# Antibody Fv substitutions against holo-[acyl-carrier-protein] synthase

The target is holo-[acyl-carrier-protein] synthase from Gammaproteobacteria.

Target sequence: MIVSIGTDICSLSRIESAWRRFGDRFVERVLSAGERRAFYELAVANRAAYLCKRFAAKEALGKALGTGIGAGISWQHMEVRRRRGEAPEVVLSGEAKVRADAMGVERIHLSLSDEKDFALAFAVFESR

Starting Fv, with heavy (H:) and light (L:) chains each numbered sequentially: VH: EVQLQQSGPELVKPGASVKMSCKASGYTFTTYPMHWNKQSHGKSLEWIGYINPVFGSTGYNHKFKGKATLTVDKSSSTAYMDVRTLTSEDSAVYYCGREGSEDSRYWGQGTTLTVSS VL: DVLMTQTPLSLPVSLGDQASISCRSSQTLDLSPLFNDLEWYLQKPGQSPKLLIYKISNRASGVPDRFSGSGSGTDFTLKISRVEAEDLGVYYCFQNTDDPLTFGGGTKLEIK

Folding the sequences together gives this model.
């Protein structure tokens, strides 16, 4: 059963501006440790798109939790893992996991899409 | 570990220019922007601007546009600030500072500039 | 430019007293953007400023719990519950919400 959904669209230019302004402080806030390892393995030209997709994904997850990010829900409570050729996998921790468990969430589906100028994320929380 | 070592004191005449340095160590220089701040004797701090070493992108306080120029040398992990057309109002201690994660801020020891005829 | 007005300019205290420092911004500070910030610094004589508080109320690593920050909108407060000798110096508030980034005028905490 679908318990909740969330979606977000993120401008690549907004992400590039934040990255130019704040450097790796922005990367460290948005990306988990595992995501940062993957990020630094990318060619530099592909890093902005990666950030944009992860930003959109985590905003969508925050919306699906019903809270947005903030008020105890952190960017670091969310990790998006992806193997080549497979759908993205979401791992929640901390307060984000506590809230998802309280909602009866058993499975999280995430779809990502991007174009030259933006990225879109769509999250579905599913119960039994 | 993270250290910002600034160049020594400068005594200069009005109308001249000065270029001061901030050498970074203990981290990958290109990962964080460098900020510069001015503190006149007995006064508060004024933000001058920042430079991001990766992109060379800068942002300046409008009060310092045309007065201060920020540059970096990636090969020596050194940030520079050039202050031109000096007047006595430019006499101050100048700090470089690195932004970090949420609660980390690193400041150099300051460079004292004295502009005197 | 966002003007940050600190009061008082000088705050004489006895050791063990509670101290309270006010910072008022000339416009409402929007802290909802990811890195917009309201910070407090302590500068001891002959030293560079050191971060005490970020995001209005979060203590930086190593900062004693006798320091607390609060506020919203245009009014922000730093409190020291029991002043110790090592707390003496000049306190600055700092906004990172609008360019140019700006500091308050400073509050000197000193012994009566």
């Amino acid at each position: 059963m679908i318990v909740s959904i969330g979606t977000d669209i993120c401008s690549l230019s907004r992400i590039e501006s934040a990255w130019r302004r704040f450097g790796d402080r922005f990367v460290e806030r948005v990306l988990s440790a595992g995501e940062r390892r993957a990020f630094y393995e990318l060619a530099v030209a592909n890093r902005a798109a990666y950030l944009c997709k992860r930003f959109a994904a985590k905003e969508a997850l925050g919306k699906a939790l019903g809270t947005g990010i903030g008020a105890g829900i952190s960017w670091q409570h969310m990790e998006v893992r992806r193997r080549r050729g497979e759908a993205p996998e979401v791992v929640l921790s901390g307060e984000a996991k506590v809230r998802a468990d309280a909602m009866g969430v058993e499975r999280i589906h995430l779809s990502l899409s991007d174009e030259k100028d933006f990225a879109l994320a769509f999250a579905v929380f599913e119960s039994r | 570990e993270v250290q910002l070592q600034q160049s020594g004191p400068e005594l200069v005449k009005p109308g001249a220019s000065v270029k001061m340095s901030c050498k970074a160590s203990g981290y990958t220089f290109t990962t964080y922007p460098m900020h510069w701040n001015k503190q006149s004797h007995g006064k508060s701090l004024e933000w001058i601007g920042y430079i991001n070493p990766v992109f060379g992108s800068t942002g300046y306080n409008h009060k310092f546009k045309g007065k201060a120029t920020l540059t970096v040398d990636k090969s020596s992990s050194t940030a520079y600030m050039d202050v031109r057309t000096l007047t006595s109002e430019d006499s101050a201690v100048y700090y470089c500072g690195r932004e970090g994660s949420e609660d980390s801020r690193y400041w150099g020891q300051g460079t004292t500039l004295t502009v005197s005829s | 430019d966002v003007l940050m007005t600190q009061t008082p300019l000088s705050l004489p205290v006895s050791l063990g007293d509670q101290a309270s420092i006010s910072c008022r911004s000339s416009q409402t500070l929007d802290l909802s953007p990811l890195f917009n910030d309201l910070e407090w610094y302590l500068q001891k004589p002959g030293q560079s400023p050191k971060l005490l508080i970020y995001k209005i109320s979060n203590r930086a690593s190593g900062v004693p719990d006798r320091f607390s920050g609060s506020g919203s909108g245009t009014d922000f407060t730093l409190k020291i519950s029991r002043v110790e000798a090592e707390d003496l110096g000049v306190y600055y508030c700092f906004q990172n919400t609008d360019d140019p980034l700006t500091f308050g005028g400073g509050t000197k905490l000193e012994i009566k």

Nothing here has been assayed: every structure and every effect on binding is a model's prediction.

## H:Y50K

H:Tyr50, in CDR-H2, packs against target Arg21, and this design replaces it with lysine. In the complex, the substitution is predicted to reduce affinity, so the starting Fv remains the reference. The variant cannot be placed on the target with confidence. Plausibly, a flexible cation is a poor exchange for a ring that supports an arginine.

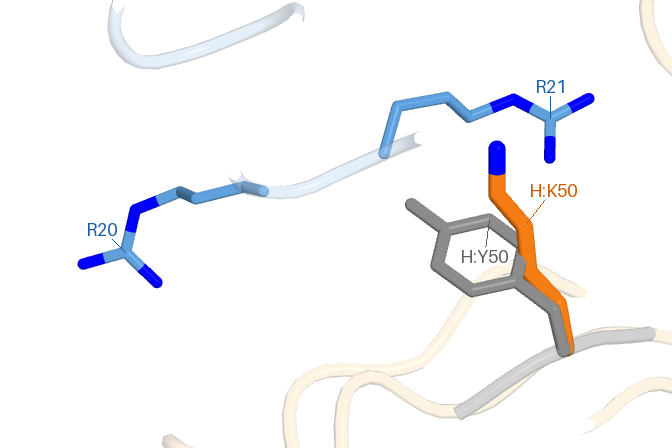
H:Y50K laid onto the reference pose near target Arg20 and Arg21, with the old side chain gray, the new one orange and target residues blue. Only one of the repeated predictions is pictured each time, with dashes for its possible hydrogen bonds; the text follows the consensus of the predictions, so the two can differ.

## H:S57N

H:Ser57, also in CDR-H2, only grazes target Arg20. With asparagine here, the computed verdict on binding is an improvement, and this design becomes the reference. H:Asn57 packs against Arg20 and hydrogen-bonds to its backbone. The longer amide side chain probably spans a gap that serine leaves open.

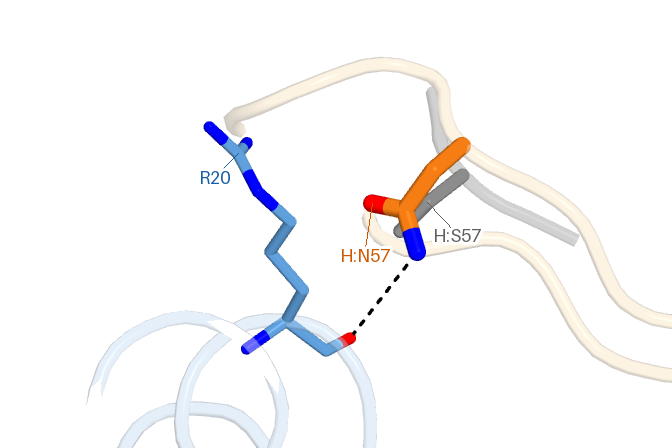
H:S57N beside target Arg20.

## H:Y50R

Arginine now replaces the H:Tyr50 ring that rests on target Arg21. Relative to the reference, the modelled association is greatly weakened, and tyrosine stays. As with lysine, no reliable pose emerges. Arginine offers a flat face for stacking, but losing the ring while adding positive charge near Arg21 likely outweighs that.

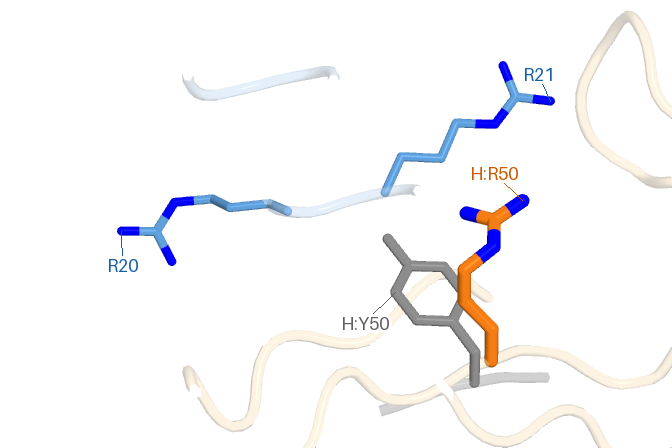
H:Y50R near target Arg20 and Arg21.

## L:L34F

L:Leu34, in CDR-L1, lies against target Phe26 and Arg29. When phenylalanine is introduced, the predicted complex is about as tight as before, and the reference keeps leucine. L:Phe34 packs on target Ala18, Phe26 and Phe55, and its backbone hydrogen-bonds to Arg29, though it no longer packs there. This hydrophobic patch seems to accept either side chain without rewarding extra bulk.

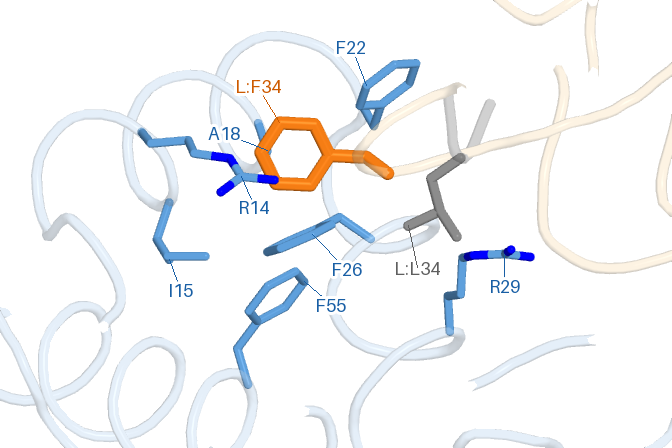
L:L34F among target Arg14, Ile15, Ala18, Phe22, Phe26, Arg29 and Phe55.

## L:D99Y

L:Asp99, in CDR-L3, forms a salt bridge with target Arg21. The tyrosine variant is expected to bind far more weakly than the reference and is set aside. Its position on the target is too uncertain to assign contacts. Removing a negative charge near Arg21 is one likely cost, and fitting in a large ring may be another.

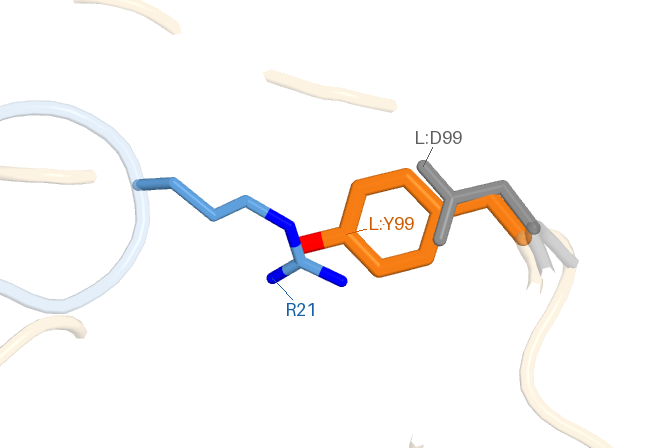
L:D99Y superimposed on the reference pose beside target Arg21.

## H:P33V

H:Pro33, in CDR-H1, packs against target Phe22 and the loop residue Gly23. In the prediction, valine here seems roughly binding-neutral, so proline is retained. H:Val33 keeps the Phe22 contact but loses Gly23. A compact nonpolar side chain against Phe22 may be most of what this position needs.

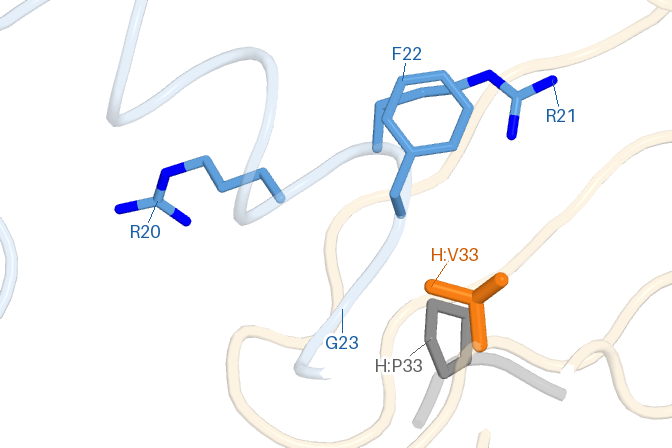
H:P33V with target Arg20, Arg21, Phe22 and Gly23.

## H:E102K

H:Glu102, in CDR-H3, pairs with target Arg29 in a salt bridge, and lysine reverses its charge. The substitution is computed to lower affinity and is not carried forward. H:Lys102 finds no lasting partner on the target. The simplest reading is that an attraction to Arg29 has given way to a charge that avoids it.

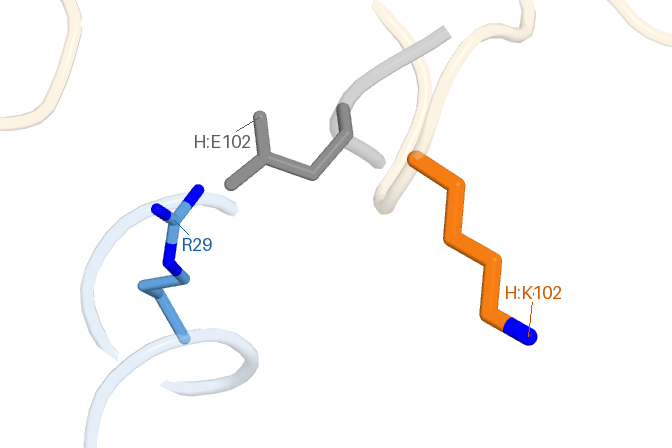
H:E102K beside target Arg29.

## H:T31R

H:Thr31, in CDR-H1, packs on target Asp24, and their backbones share a hydrogen bond. For arginine, the predicted verdict is greatly improved binding, making this design, which also carries H:S57N, the reference.

H:Arg31 keeps both interactions, adds a salt bridge to Asp24 and reaches target Tyr40. Elsewhere, H:Asn52 gains packing on target Arg20, H:Glu99 gains packing on Phe22, and L:Asp37 forms a salt bridge with Arg25. That arginine loses its packing with H:Tyr32 and its hydrogen bond to the H:Gly100 backbone. Positive charge probably suits this position because it faces an acidic spot on a largely basic surface, though the wider rearrangement may contribute.

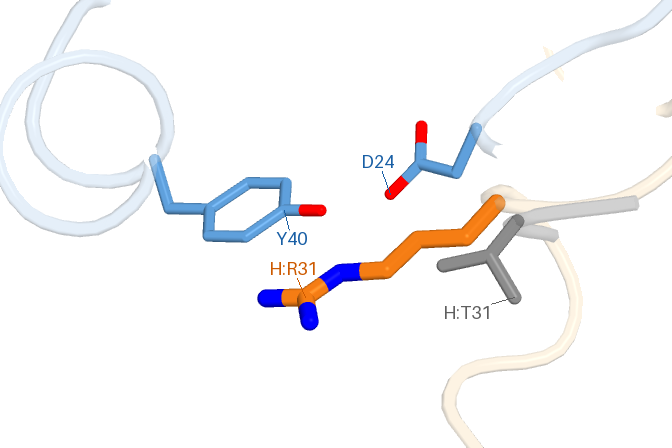
H:T31R with target Asp24 and Tyr40.

## L:D99L

In the current reference, L:Asp99 has no persistent target contact, despite its earlier pairing with Arg21. Against that reference, leucine weakens the predicted association, and aspartate stays. L:Leu99 packs on target Arg21, while H:Glu99 loses its packing on Phe22. Taken with the tyrosine result, this suggests that negative charge near Arg21 is useful even without a fixed salt bridge.

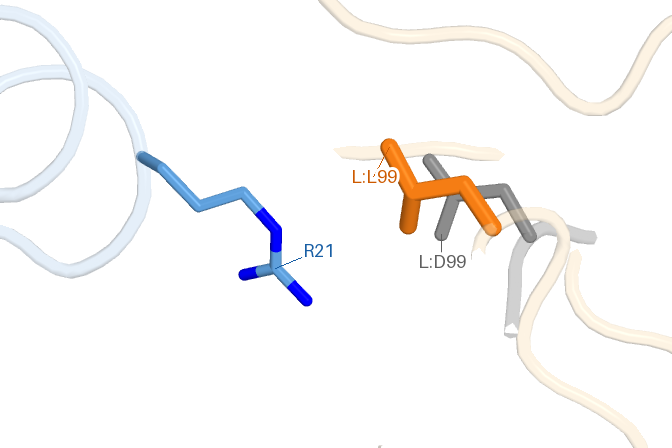
L:D99L beside target Arg21.

## H:N57Y

H:Asn57 packs on target Arg20 and hydrogen-bonds to its backbone. When tyrosine takes its place, the modelled complex is weaker, so asparagine is kept.

H:Tyr57 still packs on Arg20 but lacks the hydrogen bond. H:Asn52 and H:Phe55 both lose hold of target Trp19, and H:Tyr32 stops packing on Glu28. New hydrogen bonds, from H:His35 to target Arg21 and from the H:Gly100 backbone to Arg25, evidently do not compensate. Asparagine seems the right size to reach the target backbone, with serine too short and tyrosine large enough to disturb its neighbours.

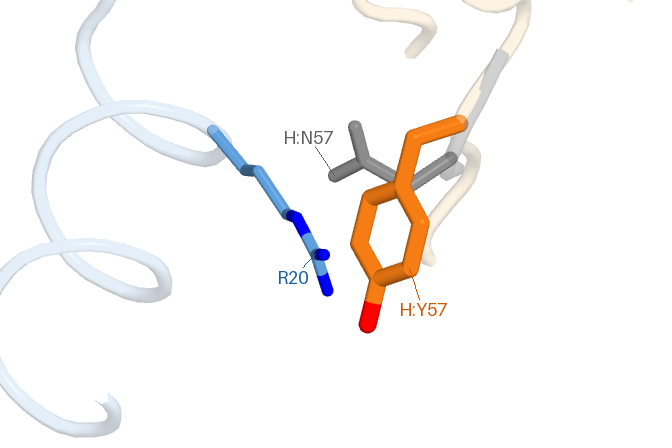
H:N57Y beside target Arg20.

## H:R31Y

H:Arg31 packs on target Asp24 and Tyr40 and holds Asp24 through both a salt bridge and a backbone hydrogen bond. The tyrosine variant is expected to bind much more weakly than the reference, which keeps arginine.

H:Tyr31 preserves the packing and the backbone bond, but not the salt bridge. The H:Glu99 contact with target Phe22 and the L:Asp37 bridge to Arg25 also disappear, while the H:Gly100 bond to Arg25 returns. Since tyrosine also reaches Tyr40, arginine's advantage probably comes from its charge more than its reach.

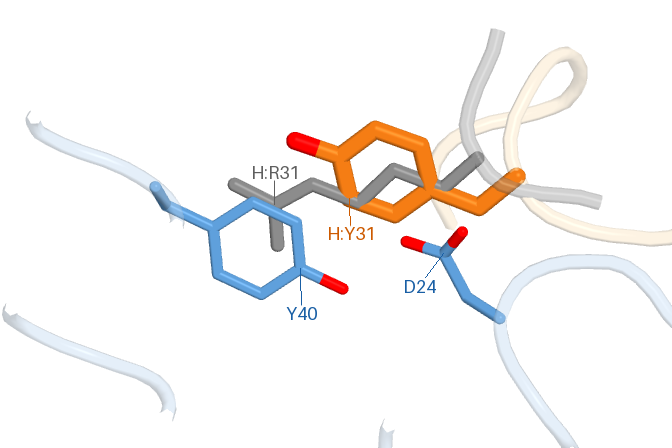
H:R31Y with target Asp24 and Tyr40.

## H:Y50L

Leucine replaces H:Tyr50, the packing partner of target Arg21, without adding charge. By the model's estimate, this hurts binding severely, and the reference is unchanged.

H:Leu50 still packs on Arg21, and H:Gly100 regains its bond to target Arg25. However, H:Asn52 loses its hydrogen bond to the Trp19 backbone and its packing on Arg20, and H:Glu99 leaves Phe22. Charge repulsion alone therefore cannot explain this position. Lysine, arginine and leucine all lack the tyrosine ring, which may offer Arg21 a cation–π partner and brace the surrounding loop.

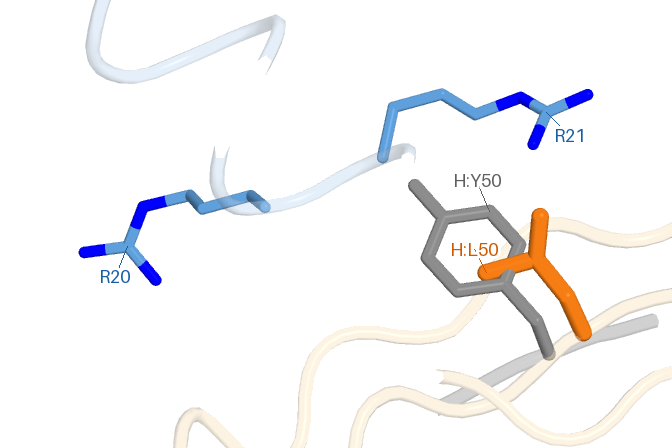
H:Y50L near target Arg20 and Arg21.

## H:Y32V

H:Tyr32, in CDR-H1, packs on target Asp24 and Glu28 and hydrogen-bonds to Glu28. Valine here is predicted to be strongly affinity-reducing and is not adopted. H:Val32 makes no sustained target contact, and H:Glu99 again loses Phe22. Valine is presumably too short to reach either acidic residue, and it has no hydroxyl to offer Glu28.

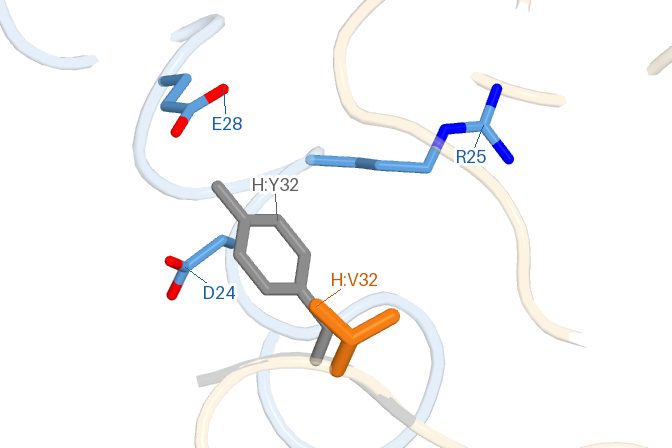
H:Y32V with target Asp24, Arg25 and Glu28.

## H:V54L

H:Val54, in CDR-H2, makes only glancing contact with target Val44. With leucine, the modelled verdict is improved binding, and the design becomes the reference. H:Leu54 packs against target Trp19. Its extra length likely brings nonpolar surface onto an indole that valine does not reach.

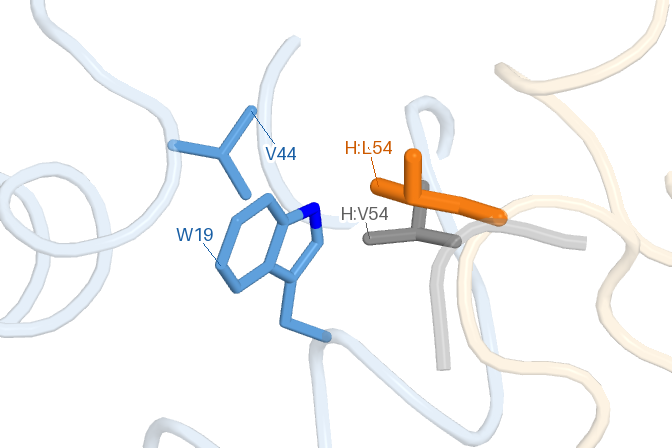
H:V54L with target Trp19 and Val44.

## The resulting Fv

The best design overall carries H:T31R, H:V54L and H:S57N. It is predicted to bind far better than the starting Fv, with a confidently modelled interface.

Final sequences: VH: EVQLQQSGPELVKPGASVKMSCKASGYTFTRYPMHWNKQSHGKSLEWIGYINPLFGNTGYNHKFKGKATLTVDKSSSTAYMDVRTLTSEDSAVYYCGREGSEDSRYWGQGTTLTVSS VL: DVLMTQTPLSLPVSLGDQASISCRSSQTLDLSPLFNDLEWYLQKPGQSPKLLIYKISNRASGVPDRFSGSGSGTDFTLKISRVEAEDLGVYYCFQNTDDPLTFGGGTKLEIK

In this model, L:Asp99 again forms a salt bridge with target Arg21, and H:Glu99 bridges both Arg21 and Arg25. H:Arg31 keeps its packing and backbone bond, but its salt bridge to target Asp24 is not seen, so that pairing may be intermittent.

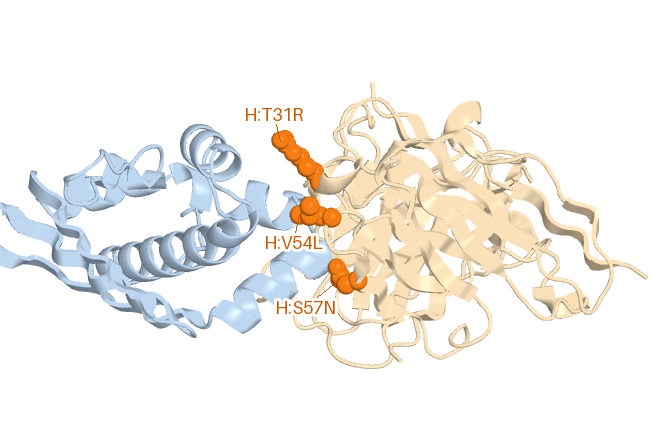
The whole final complex, with the target pale blue, the binder pale orange and side chains that differ from the start as orange spheres.

## What this target wants from a binder

The site is a mostly helical, arginine-rich stretch from target Trp19 to Arg29. The predictions favor acidic side chains facing its arginines, as at L:Asp99 and H:Glu102, and positive charge at H:Arg31, opposite target Asp24. They also favor keeping both H:Tyr50, against target Arg21, and H:Tyr32, against Asp24 and Glu28.

In CDR-H2, they favor a modest amide at H:57 for the target Arg20 backbone and leucine at H:54 for Trp19. The nonpolar positions H:33 and L:34 tolerate valine and phenylalanine, respectively, without predicted gain. H:Asn52, H:Phe55, H:Glu99, L:Phe35 and L:Asp37 also carry contacts, but their requirements are untested.

The predictions argue against placing cations opposite target Arg21 or Arg29, trading either tyrosine for an aliphatic residue, and replacing L:Asp99, H:Asn57 or H:Arg31 with bulky neutral side chains, even where the packing survives.